The target was a DUF7344 domain-containing protein from Halobacteriales, an order of salt-loving archaea. Its site was a largely helical surface with a hydrophobic middle and a polar, charged rim.

Target sequence: MSDDEFNQGRQQETPVVSDGGTSLPTRIFGALAHQRRRCVLYYLRDHEQASIDDLASHLTVFEQDIPRNEMTPEAIKQVKTTLVQIHLPKLDDYGLIDYDRRSETVCCTYAPDLLDDALDIAATIDNYP

The starting design was a helical minibinder of 63 residues: DEAIERIRKFEDSLERLEELFERYRAEHGISREELDRDFAYVKKEYFGTRDFIKLIKKARRAR

Here is the predicted structure of the unmutated complex.
Amino acid sequence: MSDDEFNQGRQQETPVVSDGGTSLPTRIFGALAHQRRRCVLYYLRDHEQASIDDLASHLTVFEQDIPRNEMTPEAIKQVKTTLVQIHLPKLDDYGLIDYDRRSETVCCTYAPDLLDDALDIAATIDNYP
Amino acid sequence: DEAIERIRKFEDSLERLEELFERYRAEHGISREELDRDFAYVKKEYFGTRDFIKLIKKARRAR
Repeated sequence: MSDDEFNQGRQQETPVVSDGGTSLPTRIFGALAHQRRRCVLYYLRDHEQASIDDLASHLTVFEQDIPRNEMTPEAIKQVKTTLVQIHLPKLDDYGLIDYDRRSETVCCTYAPDLLDDALDIAATIDNYP
Repeated sequence: DEAIERIRKFEDSLERLEELFERYRAEHGISREELDRDFAYVKKEYFGTRDFIKLIKKARRAR
């Protein structure tokens, strides 16, 4: 009775779309192409769910490498704006997060091994803790 | 010498990423041309600054 979740075994075509642009490696490539999108994914590995404000604060601290108490609301707002307008919609379109605009939250419900392995490698390059 | 070490770590991590995606590509029947195009795009976007790309090129030529 609780089989509302899609059974991916019947839909073996996780890269379901055209031959060229939507395979899982391509979606992960697109996600990893921008530091802010990478940091969102790093954060969600440690925090299954996050508000957009939490993400914006975290990313700002990481990008500027300054103490949180030295953050300005303007810096956080600029990061938040790009998250809302660009990066969260892209990650949602890639199927790598669930972005709920109404509640202003995100969660990660799909974490294939390829993504986890790629994030481990990318985190080394980013010096992400 | 710190810059050289960071370049080496970056190149090693890129190689590991390429190997990871090559393995996945082969297992799932994805063409090599498609993967190569996507990876070239990600390298350019991922490290983003032309200054760092220039630094890598200098380090390789000095060898």

The binder's first helix lay across target L114, A118, I121 and I125, while its second covered target T26, F29 and A33 and reached R38. All structures and outcomes were computed, from predicted complexes and scores of their interfaces, and none was measured.

The first candidate combined L20F and E34D. Binder L20 sat among target L114, D117, A118 and I121, and E34, on the second helix, hydrogen-bonded to target S23. Predicted binding was reduced, and the starting design remained the running best. The binder could no longer be placed reliably. The ring may have crowded the leucine's niche, or the shorter acid may have fallen short of the serine.

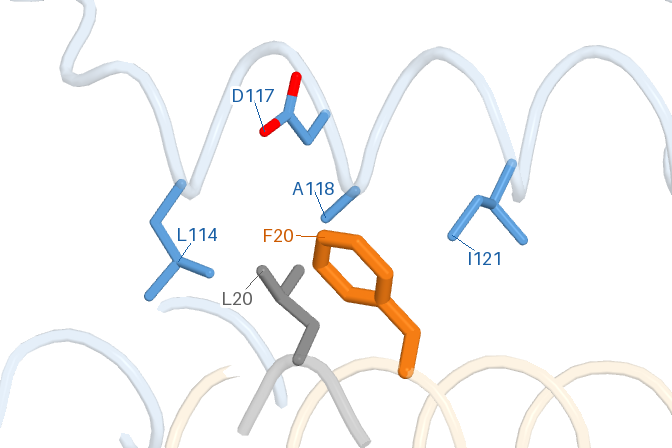
L20F beside target L114, D117, A118 and I121, with the old side chain gray, the new one orange and target residues blue. Each close-up shows one of several predicted models, with close polar atoms joined by dashes; the text goes by what most predictions agree on, which may be fewer bonds.

Next came H28Y and Y41P. H28, late in the first helix, had no steady partner, while Y41 on the second rested against target A33. The modelled interface improved, and both edits were kept. Y28 lay against target L24 and P25, taking over from binder Y24, and P41 only grazed A33. The pose shifted, bringing binder L14 onto target I125. Either the new aromatic contact or the proline's effect on its helix could have helped.

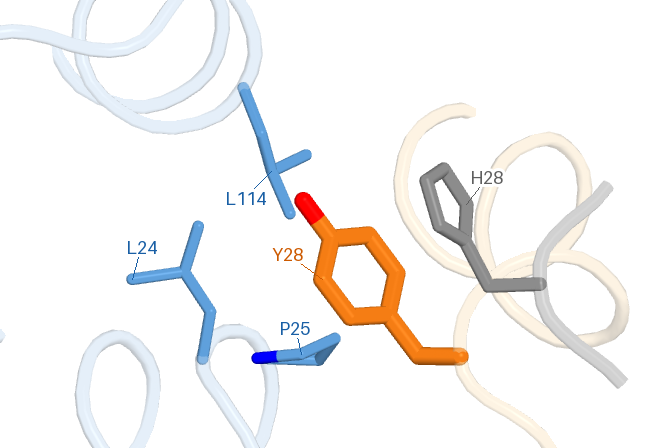
H28Y with target L24, P25 and L114.

E45R reversed a charge on the second helix. In the running best, E45 touched target A33 and H34, hydrogen-bonded to the Q35 backbone and formed a salt bridge with R38. The candidate was far inferior by the score and was dropped. No dependable pose emerged, plausibly because one arginine now faced another.

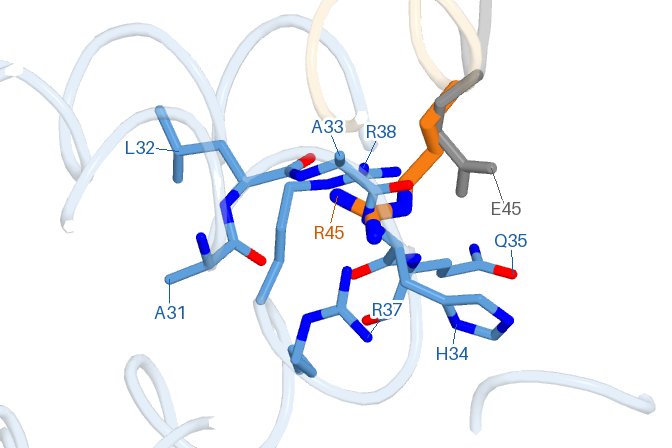
E45R laid onto the earlier pose, near target A33, H34, Q35 and R38.

E45I replaced the same glutamate, the partner of target R38, with a branched hydrophobic residue. This was predicted to be very harmful, so E45 stayed. The binder's placement was again uncertain. Isoleucine can make neither the salt bridge nor the side-chain hydrogen bond, which suggested that avoiding repulsion was not enough.

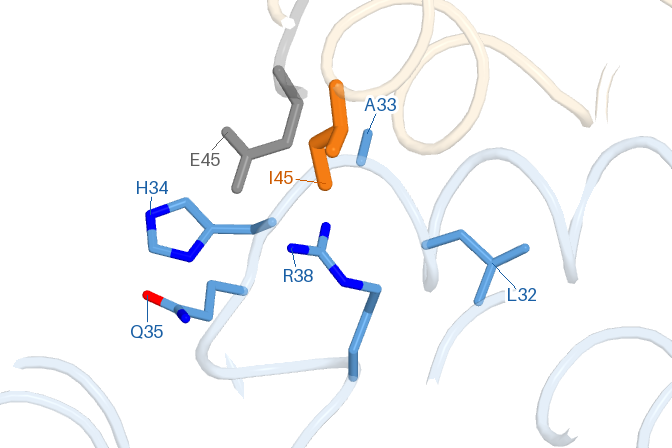
E45I laid onto the earlier pose, with target L32, A33, H34, Q35 and R38.

E45D shortened the acid facing target Q35 and R38 by one methylene. Predicted binding was greatly improved, and this became the running best. D45 retained the glutamate's contacts. Elsewhere, binder Y46 gained contact with target A122, and R50 and D51 on the third helix made hydrogen bonds to the target's E63 backbone and N127, respectively. The shorter, less flexible acid probably let the binder settle closer on this side.

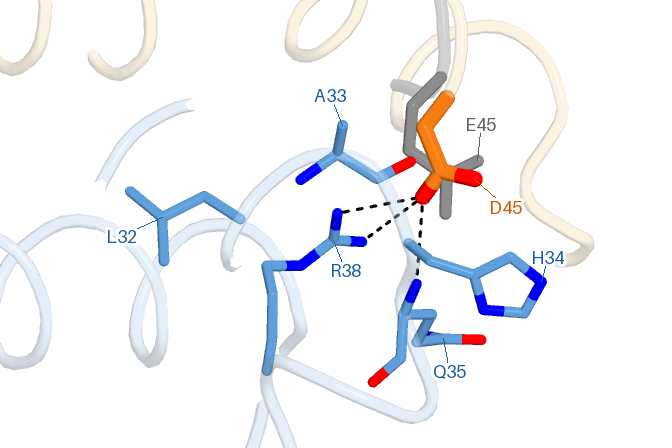
E45D among target L32, A33, H34, Q35 and R38.

R16F and Y46N came together. R16, on the first helix, leaned on target I121. Y46, on the second, nestled among target R38, A122, I125 and D126, hydrogen-bonding to R38 and the A122 backbone. The modelled interface deteriorated sharply, and neither edit was kept. There was no trustworthy pose to inspect. Losing the large ring seemed the likelier cause, though R16F was never tested alone.

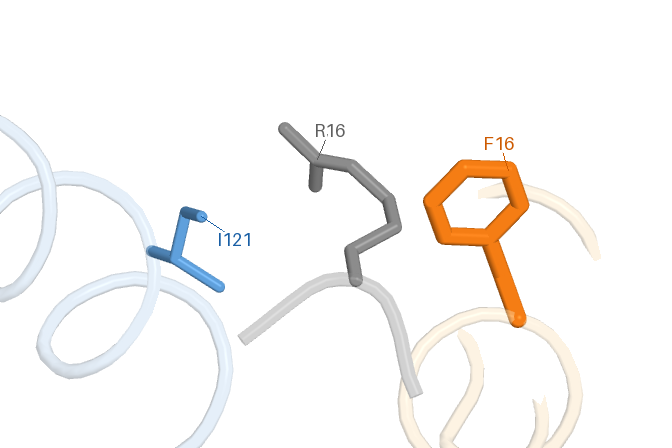
R16F laid onto the earlier pose, beside target I121.

R50F changed the third-helix arginine that bonded to the backbone of target E63. The candidate was predicted to bind much worse and was set aside. F50 found no steady partner, and the bond from binder D51 to target N127 also vanished. A phenyl ring cannot donate a hydrogen bond, so this helix may have lost its tether.

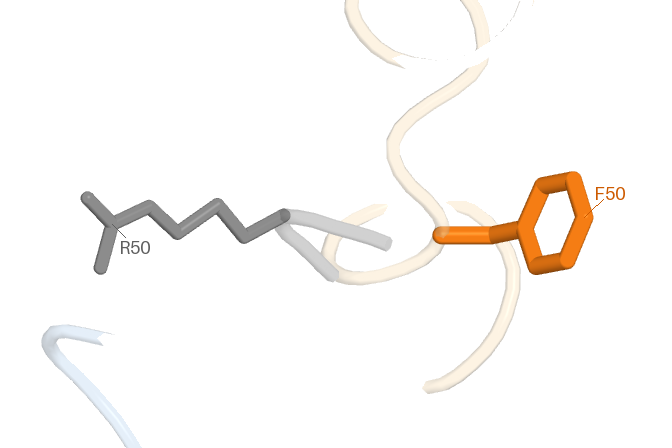
R50F, with the old binder laid onto the new pose and no target residue near enough to draw.

Another candidate paired F10Y with P41A. F10, on the first helix, touched target I125, and P41 brushed target A33. It was inferior by the score, leaving the running best in place. Both new residues made much the same contacts as the old, but the hydrogen bonds of binder R50 and D51 were lost, as was D38's packing against target T26. The local contacts did not explain these distant changes.

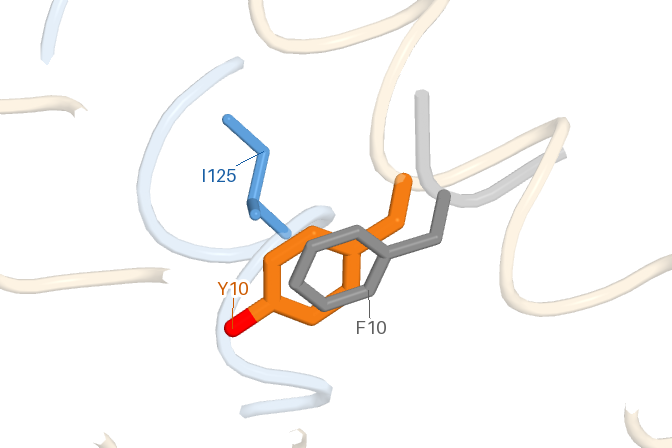
F10Y next to target I125.

D45W put a bulky indole in place of the aspartate that engaged target A33, H34, Q35 and R38. Predicted binding was severely reduced, and D45 was retained. The complex had no well-defined arrangement. As with arginine and isoleucine, the missing negative charge was a likely cause, perhaps compounded here by size.

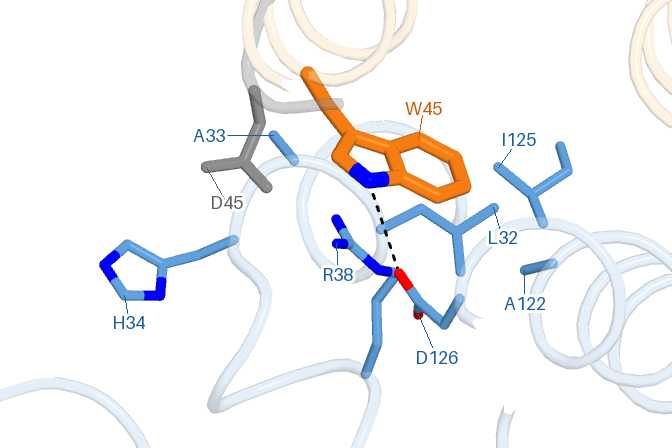
D45W with target residues including A33, H34, R38 and I125.

Y46F removed only the hydroxyl that bonded to target R38 and the A122 backbone. The edit was predicted to be harmless, but with no clear gain it was not carried forward. F46 still fitted against target R38, A122, I125 and D126, so the ring appeared to matter more than the hydrogen bonds.

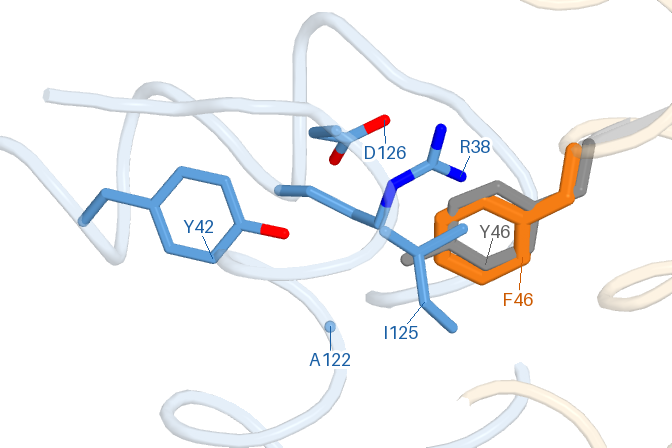
Y46F among target R38, Y42, A122, I125 and D126.

D38H altered a second-helix aspartate that lay against target T26 and F29 and hydrogen-bonded to the threonine. Predicted binding was essentially unchanged, and D38 stayed. Histidine touched both residues without the hydrogen bond, while binder F21 picked up target L32. That bond was probably worth little, or was easily compensated.

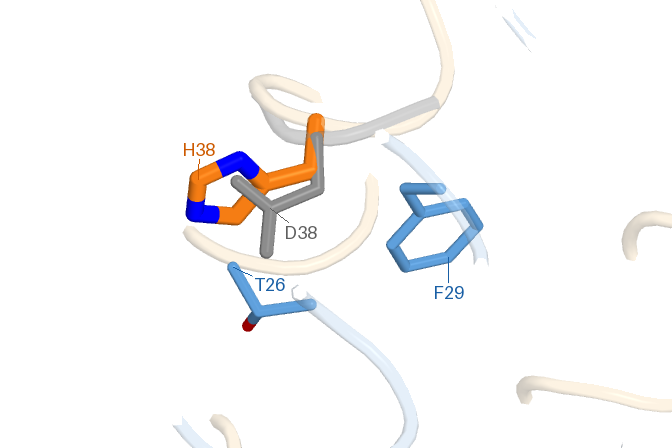
D38H against target T26 and F29.

Y46E exchanged the ring lying between target R38, A122, I125 and D126 for an acid. The candidate was far inferior by the score and was discarded. It gave no reliable pose. Although glutamate might have paired with R38, it lacked the ring's broad surface and may have been repelled by D126.

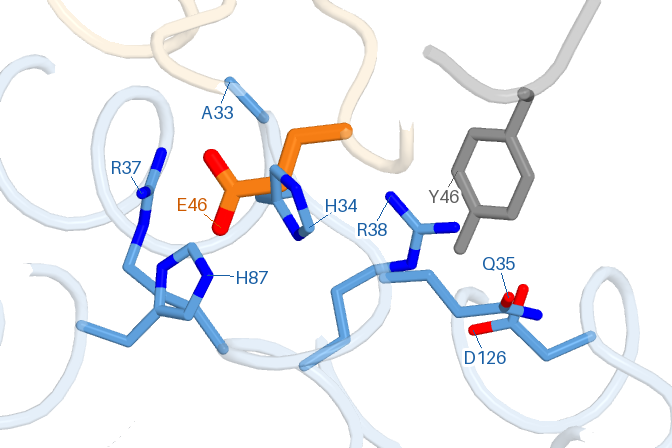
Y46E laid onto the earlier pose, near target H34, Q35, R37, R38 and D126.

D51Y changed the third-helix aspartate that hydrogen-bonded to target N127. This candidate was predicted to bind better and became the running best. Y51 rested against N127, and binder K54 formed a salt bridge with target D65, while R50 released the target's E63 backbone. The ring contact and new ion pair apparently outweighed the lost hydrogen bonds.

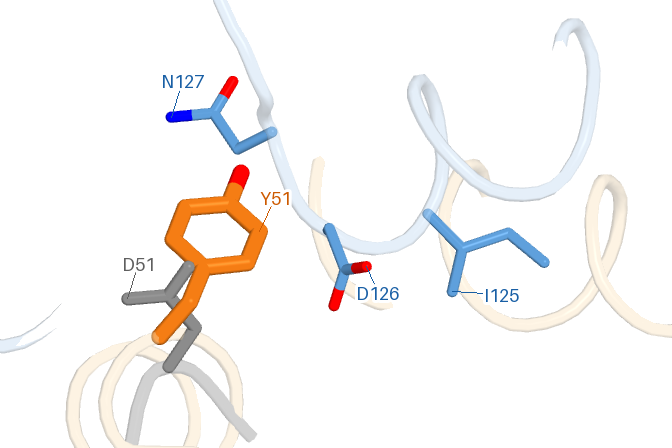
D51Y with target I125, D126 and N127.

E19A was then combined with Y46F. E19, on the first helix, had no lasting target contact, whereas Y46 still bonded to target R38 and A122. The candidate was about level by the score and was not adopted. A19 stayed clear of the target, and F46 preserved the ring's contacts. Binder D38 lost target T26, perhaps offset by F21 and L35 reaching target L32 and F29.

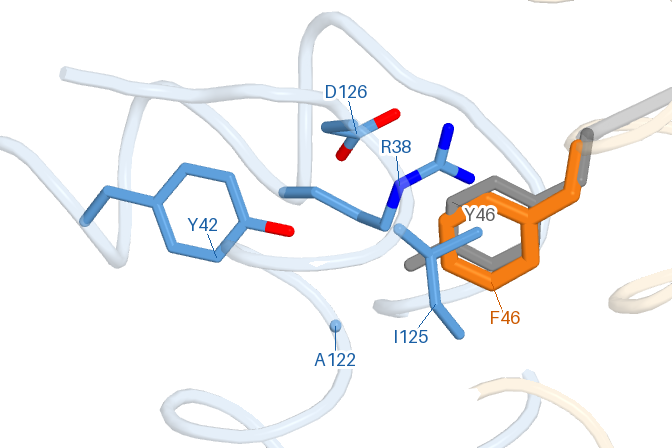
Y46F in the E19A candidate, with target R38, Y42, A122, I125 and D126.

S13N was also paired with Y46F, changing a first-helix serine that touched target I125 along with the tyrosine beside target R38. The modelled interface was about as good as before, and the running best stood. N13 still met I125 and F46 occupied the same niche, again suggesting that the hydroxyl was dispensable.

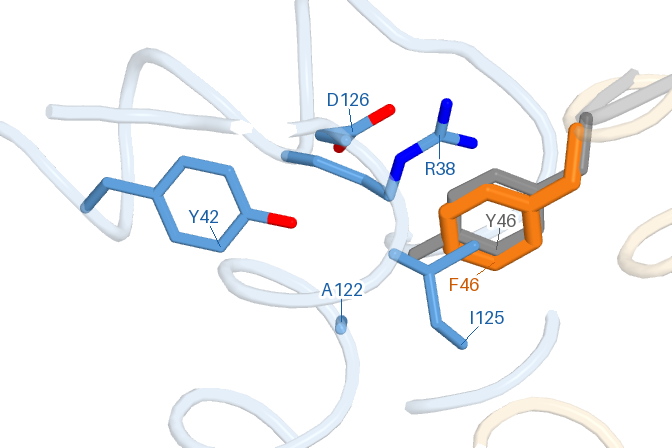
Y46F in the S13N candidate, with target R38, Y42, A122, I125 and D126.

L17F enlarged a first-helix leucine seated against target A118, I121 and I125. It was predicted to be very harmful and was rejected. F17 kept those neighbours and added target F29, L32 and A122, so the contacts alone did not explain the result. The ring may have overfilled a space that leucine already fitted.

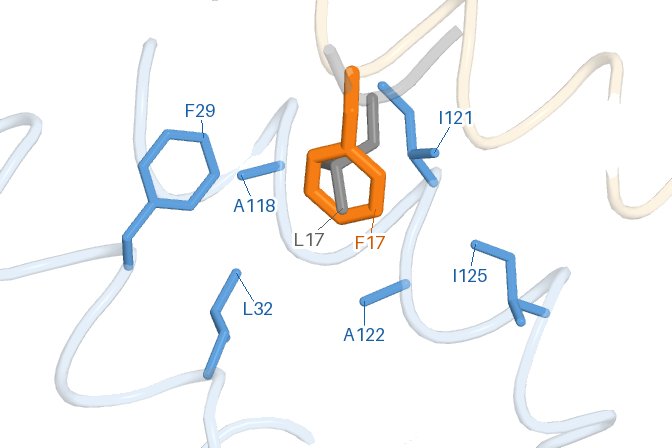
L17F among target F29, L32, A118, I121, A122 and I125.

The best design overall carried H28Y, Y41P, E45D and D51Y. It had a confidently modelled interface and was predicted to bind far better than the start.

Final sequence: DEAIERIRKFEDSLERLEELFERYRAEYGISREELDRDFAPVKKDYFGTRYFIKLIKKARRAR

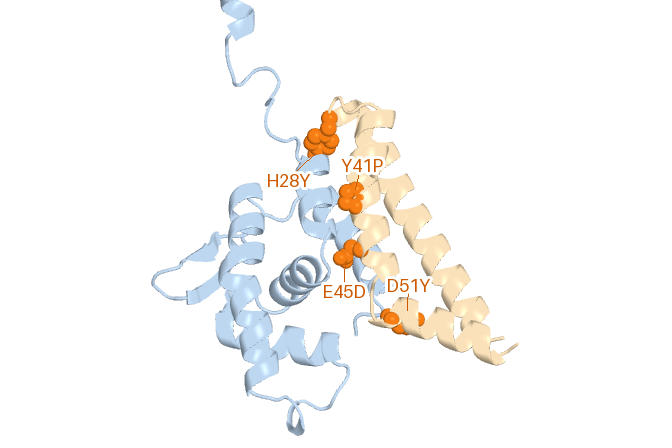
The whole final complex, with the target pale blue, the binder pale orange and side chains that differ from the start as orange spheres.

The predictions favored a hydrophobic first-helix face, with binder F10, L14, L17, L20 and F21 covering the target helix from L114 to I125 and Y28 reaching target L24 and P25. Binder F21, F39 and V42 gathered around target F29. Leucine was preferred to phenylalanine at position 17, and possibly at 20, where the edit was not isolated.

At the rim, they favored an acid at binder position 45 facing target R38, with aspartate well ahead of glutamate, and an aromatic ring at 46, either tyrosine or phenylalanine. The third helix did best with tyrosine at 51 against target N127, accompanied by K54 pairing with target D65. Positions 13, 19 and 38 tolerated the edits tried. The changes to avoid were a basic or hydrophobic residue at 45, loss of the ring at 46, extra bulk at 17, and phenylalanine at 50, at least while that arginine held the target's backbone.